# Fitting a minibinder to a DUF1877 protein

Let's begin with the surface our binder covers. The target is a DUF1877 domain-containing protein from Oscillospiraceae, and the site combines a loop with exposed backbone, a hydrophobic patch reaching onto a strand, and a loop rich in aspartates.

Here is the target: MSCLGVLFAVPEDVVRKLGDMPLEERPGYISEELEDEYFEEYPERTYELDKSWDAMHRLLTDGTLCFGGEGPLAKAVLGGEVLYFDDDHDDYIITAKTPDEVRKVYEALLGLEDSDIKRRYFAIPADEYEDKGEEDFEYTLEYLQDSLSFWRYAAEHGLWVLFTADQ

And here is our starting minibinder, 72 residues long: RRSREEFSPRERELLVEFARIPLKYLLGFLPELREERGGRRFSLDEAFELYMENRERFARFVRDVKEGRRSQ

Computed backbone of the complex, before any changes:
């Protein structure tokens, strides 16, 4: 039912392994191997977005959920290299951002003030995002602000970032 | 065409266009192409190739959804 987002800060060999395996095996690798290891042994390399990723992507971009977009903020959630999407209604997504992209995302996030974030959030058309409102804004803002330590860690360690969504 | 460095300027413009497709339209359209091809999953690169081959059909799909003649 609910779509839950997660960020992982990973070394290049994890991204390469994921890209080399058959498409249908990639979601299982994330859920059964990567998550188990990282939540237990490398909690600083994970950040759970919960449901906040939807509005977060919209406010960081032009309001549209898509893989593309201009600038580094488009790569904080959906943007980057698409390693998986499911056109068979399971709606799983995996995207990857290079270390250079990660550093640019972190620098761009640092440049956002709360007033900018609020203005962007409330510019999202209500008929495109049904949960729009003050409570959802505060929820989204908290997740975005709390993600900064994750982005800093990934950027400082030269890591890749994976975004995953289980829809 | 396996490498994006080998894309023509026109193909690079189409890649940008493809990447900006709202997910709701992409996920509504691609299953139809998959079914016509026997249900085999395809990578995003293959989806882009199919998009380039089916741009007019995709534009009609989007218009029909926006105008209420098609769901999803």
């Amino acid at each position: 039912m609910s779509c839950l987002g997660v960020l992982f800060a990973v070394p290049e060999d994890v991204v390469r392994k994921l890209g080399d395996m058959p498409l249908e095996e990639r979601p299982g690798y994330i859920s059964e191997e990567l998550e188990d290891e990282y939540f237990e042994e490398y909690p600083e390399r994970t950040y759970e977005l919960d449901k906040s990723w939807d509005a977060m992507h919209r406010l960081l971009t032009d309001g549209t959920l898509c893989f593309g977009g201009e600038g580094p903020l488009a790569k904080a959630v959906l943007g980057g290299e698409v390693l998986y999407f499911d056109d068979d209604h399971d709606d799983y997504i995996i995207t990857a951002k290079t270390p250079d992209e990660v550093r640019k995302v972190y620098e761009a996030l640092l440049g956002l003030e709360d007033s900018d974030i609020k203005r962007r959030y409330f510019a999202i058309p209500a008929d495109e995002y049904e949960d729009k409102g003050e409570e959802d804004f505060e929820y989204t803002l908290e997740y975005l602000q709390d993600s900064l330590s994750f982005w800093r860690y990934a950027a400082e360690h030269g890591l890749w970032v994976l975004f995953t969504a289980d829809q | 065409r396996r490498s994006r460095e080998e894309f023509s300027p026109r193909e690079r413009e189409l890649l940008v266009e493809f990447a900006r497709i709202p997910l709701k339209y992409l996920l509504g359209f691609l299953p139809e192409l998959r079914e016509e091809r026997g249900g085999r999953r395809f990578s995003l690169d293959e989806a882009f190739e199919l998009y380039m081959e089916n741009r007019e059909r995709f534009a009609r799909f989007v218009r029909d959804v926006k105008e209420g003649r098609r769901s999803q």

Nothing here is measured; every structure and every outcome is a prediction. Each trial makes substitutions in the parent sequence, meaning the best design so far, and the parent changes only when I say so. I always label target residues as the target's; all others belong to the binder.

## Along the strand and the acidic loop

Trial 1 changes Leu30 to Lys and Leu44 to Glu. Leu30, in helix 2, rests against target Asp87, while Leu44, in helix 3, covers target Val82 and Phe85. Given these substitutions, the model expects greatly diminished binding. It finds no reliable placement for the binder. Putting a charge on a hydrophobic patch is probably costly, though we can't separate the two effects.

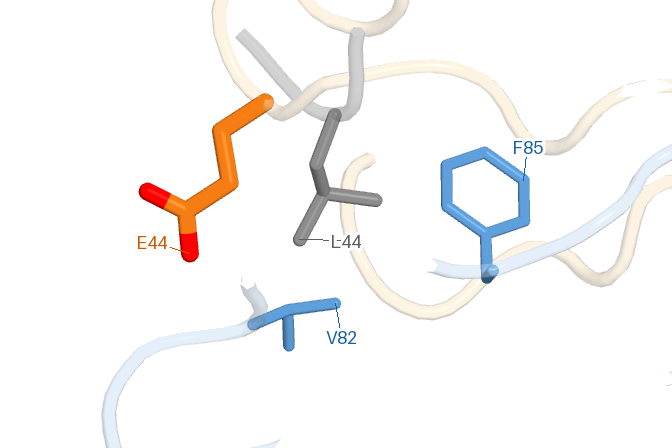
Leu44 (gray) to Glu (orange) near target Val82 and Phe85 (blue), with the variant laid onto the parent's pose. These views use one predicted model apiece and draw its polar contacts as dashes; the text goes by what most predictions agree on, which may be fewer bonds.

Trial 2 changes Ser43 to Val, at a loop position that grazes target Leu23. Here's what that does to the binder: it lowers predicted affinity. Valine settles against that leucine and Lys24 pairs with target Glu128, but Arg41 loses its hydrogen bond to target Tyr84. Perhaps a side chain branching so near the backbone distorts this loop.

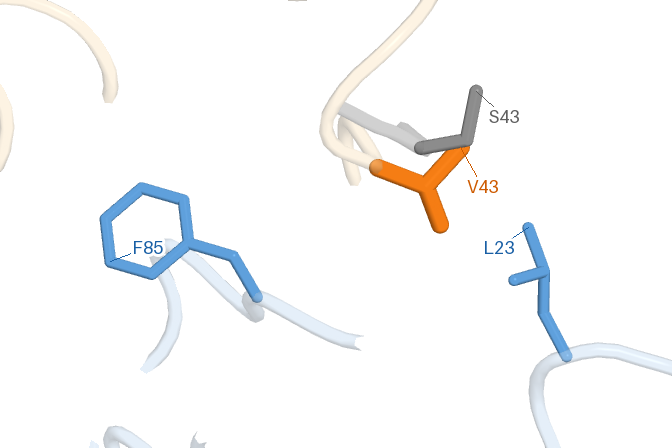
Ser43 to Val near target Leu23 and Phe85, with the parent laid onto the variant's pose.

Trial 3 combines Leu30 to Glu, facing target Asp87, with Arg41 to Tyr. From its loop, Arg41 hydrogen-bonds to target Tyr84 and forms salt bridges with target Asp86 and Asp90. In this variant, predicted recognition of the target is far poorer. No convincing complex emerges, plausibly because we remove a positive charge and add a negative one beside an acidic loop.

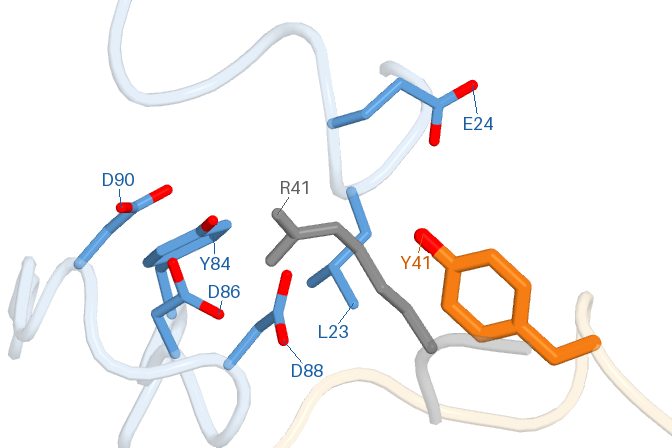
Arg41 to Tyr, overlaid on the parent's pose, near target Tyr84, Asp86 and Asp90.

Trial 4 changes Leu27 to Asn and Leu30 to Lys. These helix 2 leucines touch target Phe85 and Asp87, respectively. The binder's modelled hold on the target is much weaker, and its position becomes uncertain. Apparently a positive charge near the aspartates doesn't make up for a less hydrophobic helix face.

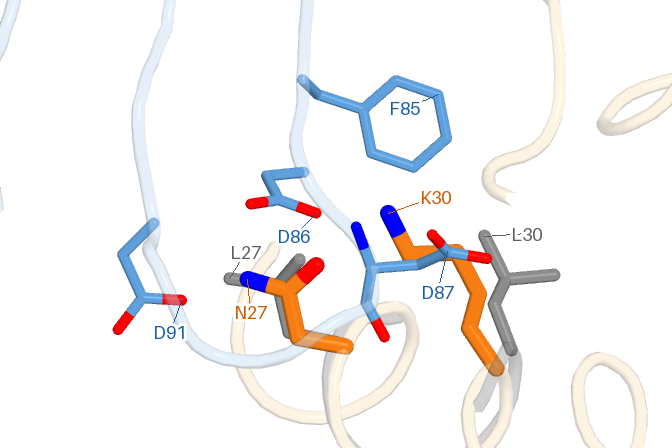
Leu27 to Asn and Leu30 to Lys, overlaid on the parent's pose, near target Phe85 and Asp87.

Trial 5 changes Phe42 to Lys and Ala47 to Glu. The loop residue Phe42 leans on target Asp87; Ala47, in helix 3, has no lasting target contact. Were the binder to take on both, we would expect a large loss of binding. There is no dependable complex to inspect, so disruption of the binder's own packing is only a guess.

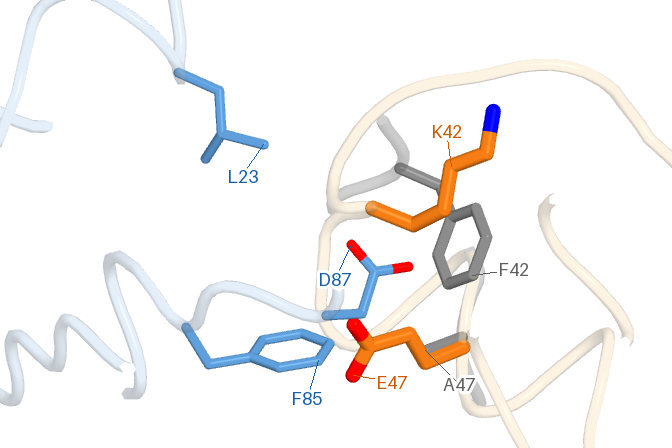
Phe42 to Lys and Ala47 to Glu, overlaid on the parent's pose, with target Leu23, Phe85 and Asp87.

## Around the target's phenylalanines

Trial 6 changes Ala19 to Glu and Leu27 to Gly. Ala19, in helix 1, makes backbone hydrogen bonds with target Phe67 and Gly68, and Leu27 lies against target Phe85. Given this pair, the model expects improved binding, and the variant becomes the parent sequence. Glu19 keeps the backbone bonds, while Gly27 only brushes the acidic loop. Leu44 now reaches target Phe67, and Arg41 pairs with target Asp87 as Phe42 leaves it. Less bulk at position 27 may let the binder settle differently, but either substitution could be responsible.

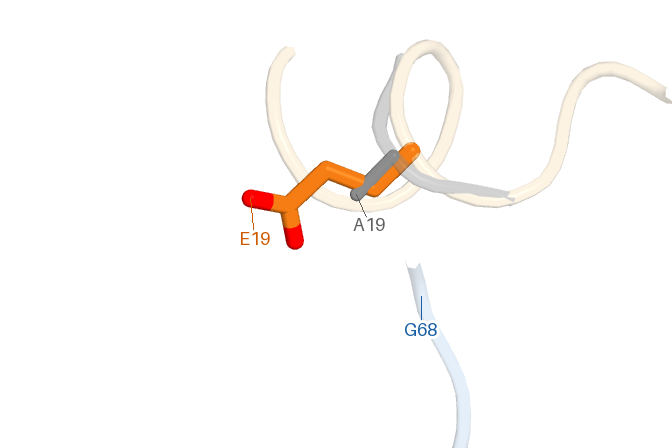
Ala19 to Glu beside target Gly68.

Trial 7 changes Leu44 to Met, where leucine touches target Phe67, Val82 and Phe85. Here's the predicted effect: affinity rises, so we carry Met44 forward. Methionine keeps the same partners, the binder's Leu23 gains target Phe85, and Arg41 gives up target Asp87. A flexible, unbranched side chain probably follows this patch more comfortably.

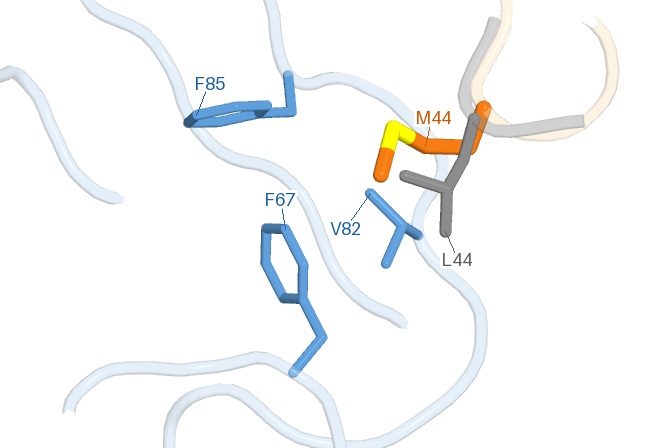
Leu44 to Met with target Phe67, Val82 and Phe85.

## The acidic loop and a target helix

Trial 8 changes Pro31 to Arg in helix 2, and Ser43 to Tyr. The old residues just skim target Asp87 and target Leu23, respectively. In this variant, predicted recognition is better, and both substitutions join the parent sequence. Arg31 lies along target Asp88 and forms a salt bridge with it. Tyr43 covers target Leu23 and hydrogen-bonds to its backbone. Either new reach could help, as could removing a proline from a helix.

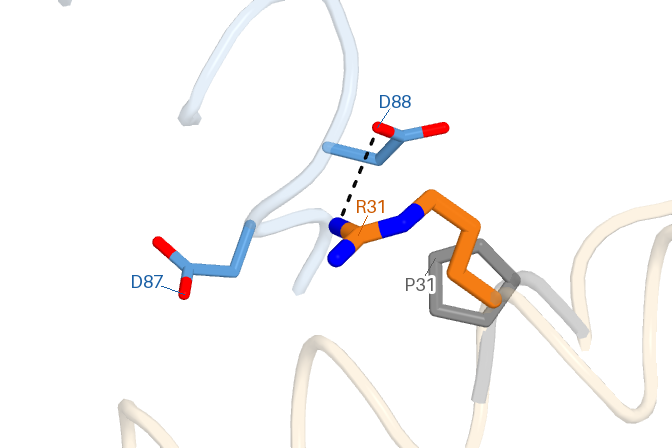
Pro31 to Arg near target Asp87 and Asp88.

Trial 9 changes Arg31 to Lys, at that salt bridge to target Asp88. The binder's computed hold is essentially unchanged, and Arg31 stays. Lysine reproduces both the packing and the bridge, suggesting that either long, positive side chain serves.

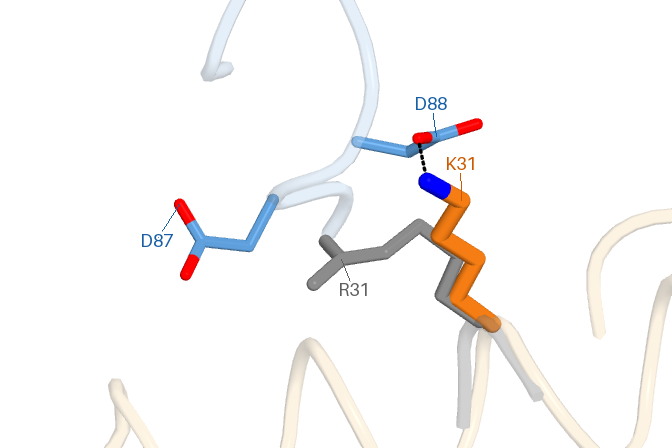
Arg31 to Lys near target Asp87 and Asp88.

## The hydrophobic patch

Trial 10 changes Pro22 to Ser and Leu26 to Ile. The binder's Pro22, just before helix 2, sits on target Thr64; Leu26, within that helix, touches target Phe67 and Phe85. Were the binder to adopt both, the predicted result would be a severe loss of binding. Ser22 makes only glancing contact, and Ile26 no longer reaches target Phe67. Thinner packing at either position could explain the loss.

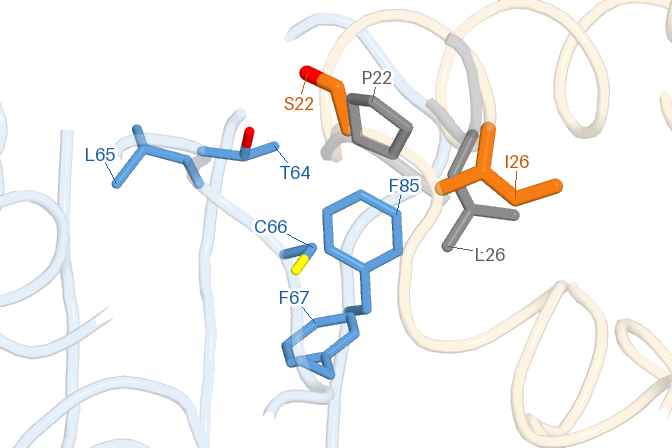
Pro22 to Ser and Leu26 to Ile with target Thr64, Phe67 and Phe85.

Trial 11 changes Leu23 to Phe and Arg34 to Tyr, both in helix 2. The binder's Leu23 shares a backbone hydrogen bond with target Leu65 and nestles among target Leu65, Cys66, Phe67, Leu78 and Phe85. Arg34 scarcely meets target Asp86. Given these substitutions, the model expects sharply diminished binding. Yet Phe23 keeps those partners and adds target Ile93, and Tyr34 hydrogen-bonds to target His89, although Tyr43 loses its hydrogen bond. The ring may crowd the pocket; added contacts need not mean a better fit.

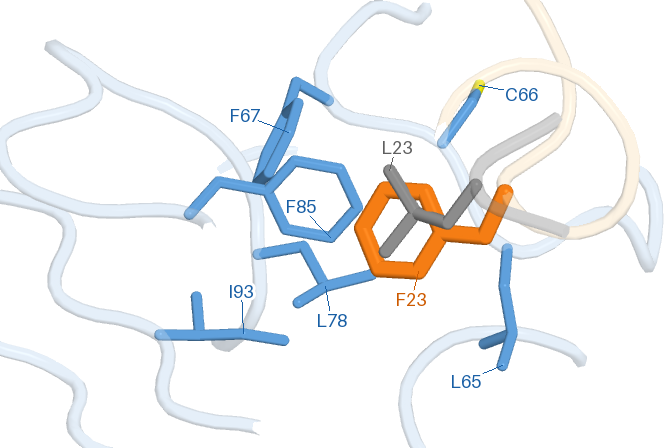
Leu23 to Phe among target Leu65, Phe67, Leu78, Phe85 and Ile93.

## Around the loop before helix 3

Trial 12 changes Phe42 to Leu and Met44 to Phe. In the current parent, Phe42 grazes target Leu23, and Met44 covers target Val82 and Phe85. Here's what the pair does: it leaves predicted affinity about the same. Leu42 stays peripheral, Phe44 trades target Phe85 for target Phe67, and Arg31 loses its salt bridge. Position 44 seems to accept several hydrophobic shapes.

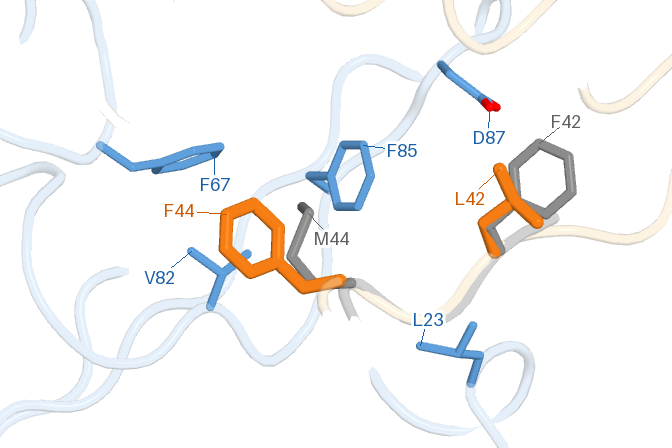
Phe42 to Leu and Met44 to Phe with target Leu23, Phe67, Val82 and Phe85.

Trial 13 changes Arg34 to Tyr and Arg41 to Phe. Arg34 only brushes target Asp86, whereas Arg41 forms a salt bridge with it and hydrogen-bonds to target Tyr84. In this variant, modelled recognition is poorer. Tyr34 finds no steady partner, and Tyr43 loses its hydrogen bond. Phe41 lies against target Leu23, Tyr84 and Asp86, but cannot replace arginine's polar bonds, which is a likely cost.

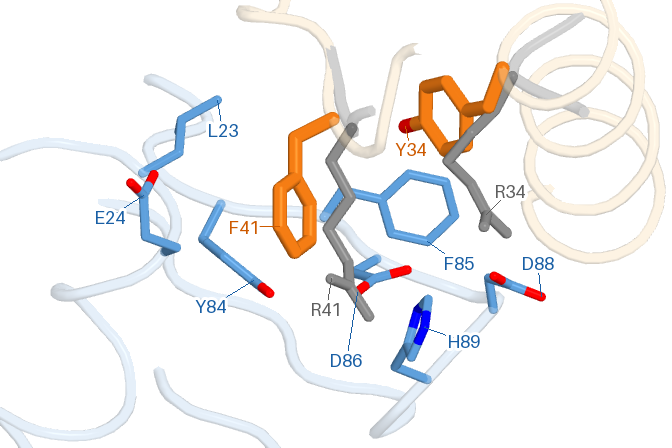
Arg34 to Tyr and Arg41 to Phe with target Leu23, Tyr84, Asp86 and His89.

Trial 14 changes Tyr43 to Phe, removing the hydroxyl that bonds to the backbone of target Leu23. The binder's predicted hold is much the same, and Tyr43 stays. The ring still covers that leucine, while the hydrogen bond and Arg31's salt bridge disappear. Neither appears essential.

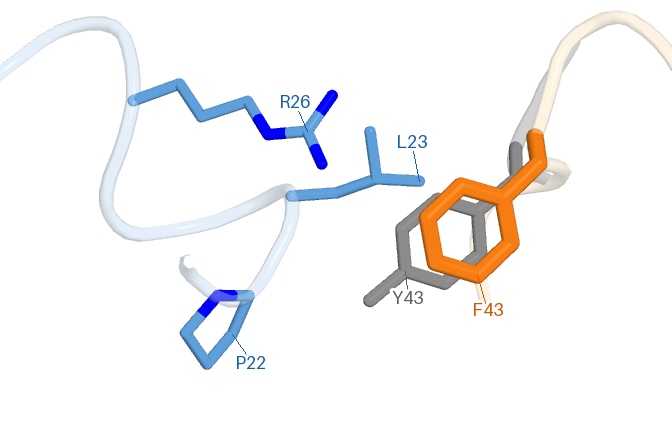
Tyr43 to Phe beside the target's Pro22, Leu23 and Arg26.

## From the exposed backbone across the patch

Trial 15 changes Arg20 to Ile and Ile21 to Met. Arg20, ending helix 1, stretches over target Cys66, Gly68 and Gly69; Ile21, in the following loop, lightly touches target Leu65 and Cys66. Were the binder to take on both, we would expect a loss of binding. Ile20 keeps only target Gly68, Met21 remains marginal, and Arg41 packs less against target Asp86. Isoleucine may be too short to cover the loop as Arg20 does.

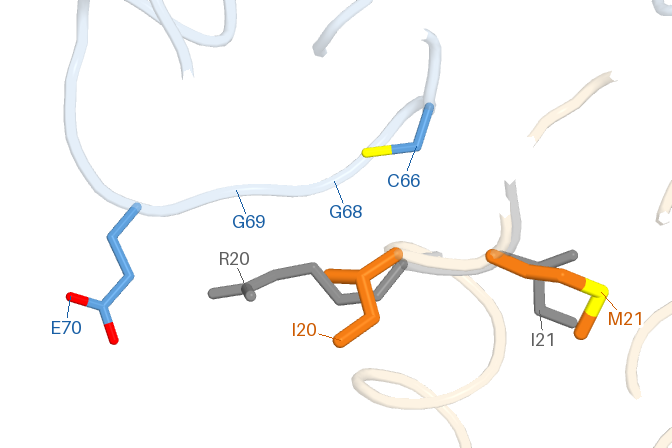
Arg20 to Ile and Ile21 to Met near target Cys66, Gly68, Gly69 and Glu70.

Trial 16 changes the binder's Leu23 to Ile, in the pocket that includes target Leu65, Phe67, Leu78 and Phe85. Given this substitution, the model expects roughly unaltered binding, and leucine stays. Isoleucine loses target Leu78 but keeps the backbone bond and the other packing, while Arg31 gains a hydrogen bond to the backbone of target Asp87. The pocket seems to tolerate a different shape of the same size.

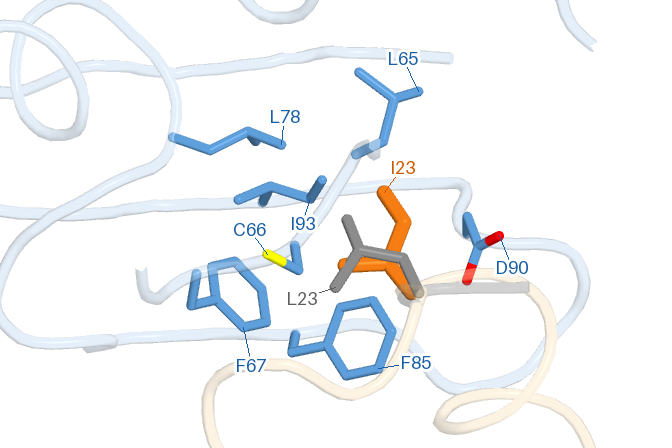
Leu23 to Ile among target Leu65, Phe67, Leu78 and Phe85.

Trial 17 changes Arg20 to Glu, over target Cys66, Gly68 and Gly69, and Leu26 to Tyr, against target Phe67 and Phe85. Here's what happens: predicted affinity falls steeply. Glu20 hardly reaches the loop and may be repelled by target Glu70. Tyr26 retains both phenylalanines, but Leu30 comes off target Phe85 and Arg31 loses its salt bridge, so helix 2 may be displaced.

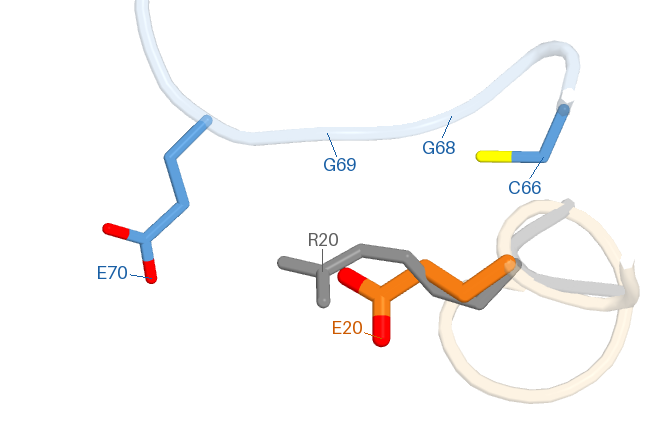
Arg20 to Glu near target Cys66, Gly68, Gly69 and Glu70.

Trial 18 changes Ile21 to Val and Gly27 to Leu. Ile21 skims target Leu65 and Cys66, and Gly27 skims target Phe85 and Asp87. In this variant, predicted recognition is far poorer. Val21 stays marginal, and Leu27 meets target Phe85. Arg34 and Arg41 engage target Asp88, while Arg31's salt bridge and Tyr43's hydrogen bond vanish. Together with trial 6, this suggests that bulk at position 27 shifts the binder, though neither trial isolates it.

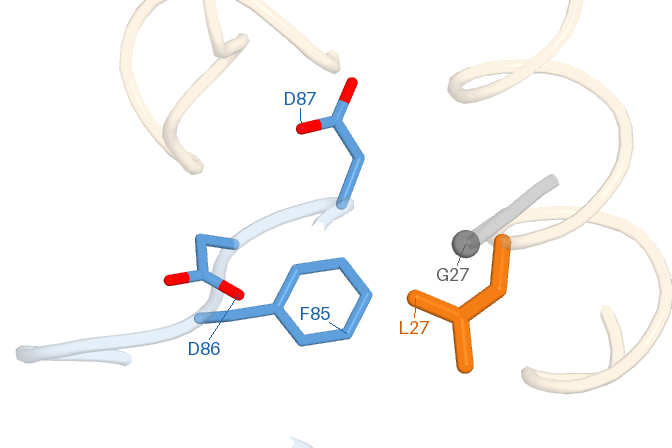
Gly27 to Leu near target Phe85, Asp86 and Asp87.

Trial 19 changes only Leu26 to Tyr, against target Phe67 and Phe85. The binder's computed hold is weaker. Tyrosine keeps both partners, but Leu30 and Met44 lose target Phe85 and Arg31 loses its salt bridge, as though the ring pushes its neighbours away. The decline is milder than in trial 17, suggesting that Glu20 carries its own cost there.

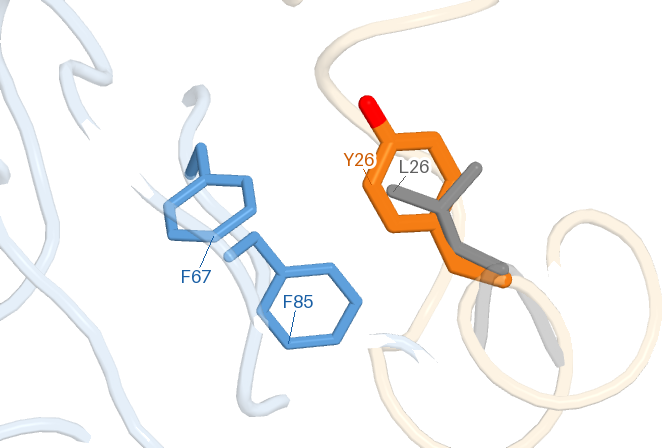
Leu26 to Tyr with target Phe67 and Phe85.

## The whole interface

The best design overall comes from trial 8, and its predicted binding is far better than the start's, with a confidently modelled interface. It carries Ala19 to Glu, Leu27 to Gly, Pro31 to Arg, Ser43 to Tyr and Leu44 to Met.

Here is its sequence: RRSREEFSPRERELLVEFERIPLKYLGGFLRELREERGGRRFYMDEAFELYMENRERFARFVRDVKEGRRSQ

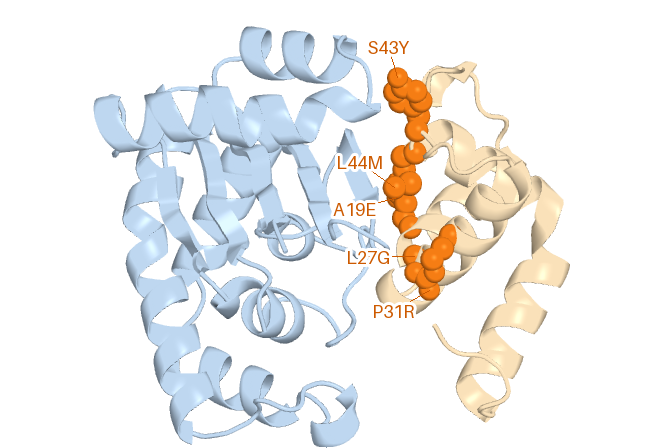
The final complex, with the target pale blue, the binder pale orange and side chains that differ from the start as orange spheres.

So what does this target want? The predictions favor a closely fitted hydrophobic centre around target Phe67 and Phe85: leucine or isoleucine at binder position 23, leucines at 26 and 30, and methionine, or perhaps phenylalanine, at 44. Glycine looks preferable to leucine at 27, on the evidence of paired substitutions. Alongside, positions 19 and 23 bond to the target's exposed backbone, while the binder's Arg20 and Pro22 cover that loop.

At the rim, the predictions favor arginine at 41 for target Tyr84 and Asp86, arginine or lysine at 31 for target Asp88, and an aromatic ring at 43 for target Leu23. They argue against valine at 43 and tyrosine at 26. With less certainty about individual substitutions, they also argue against phenylalanine at 23, glutamate at 20, and charged or polar side chains in the hydrophobic centre.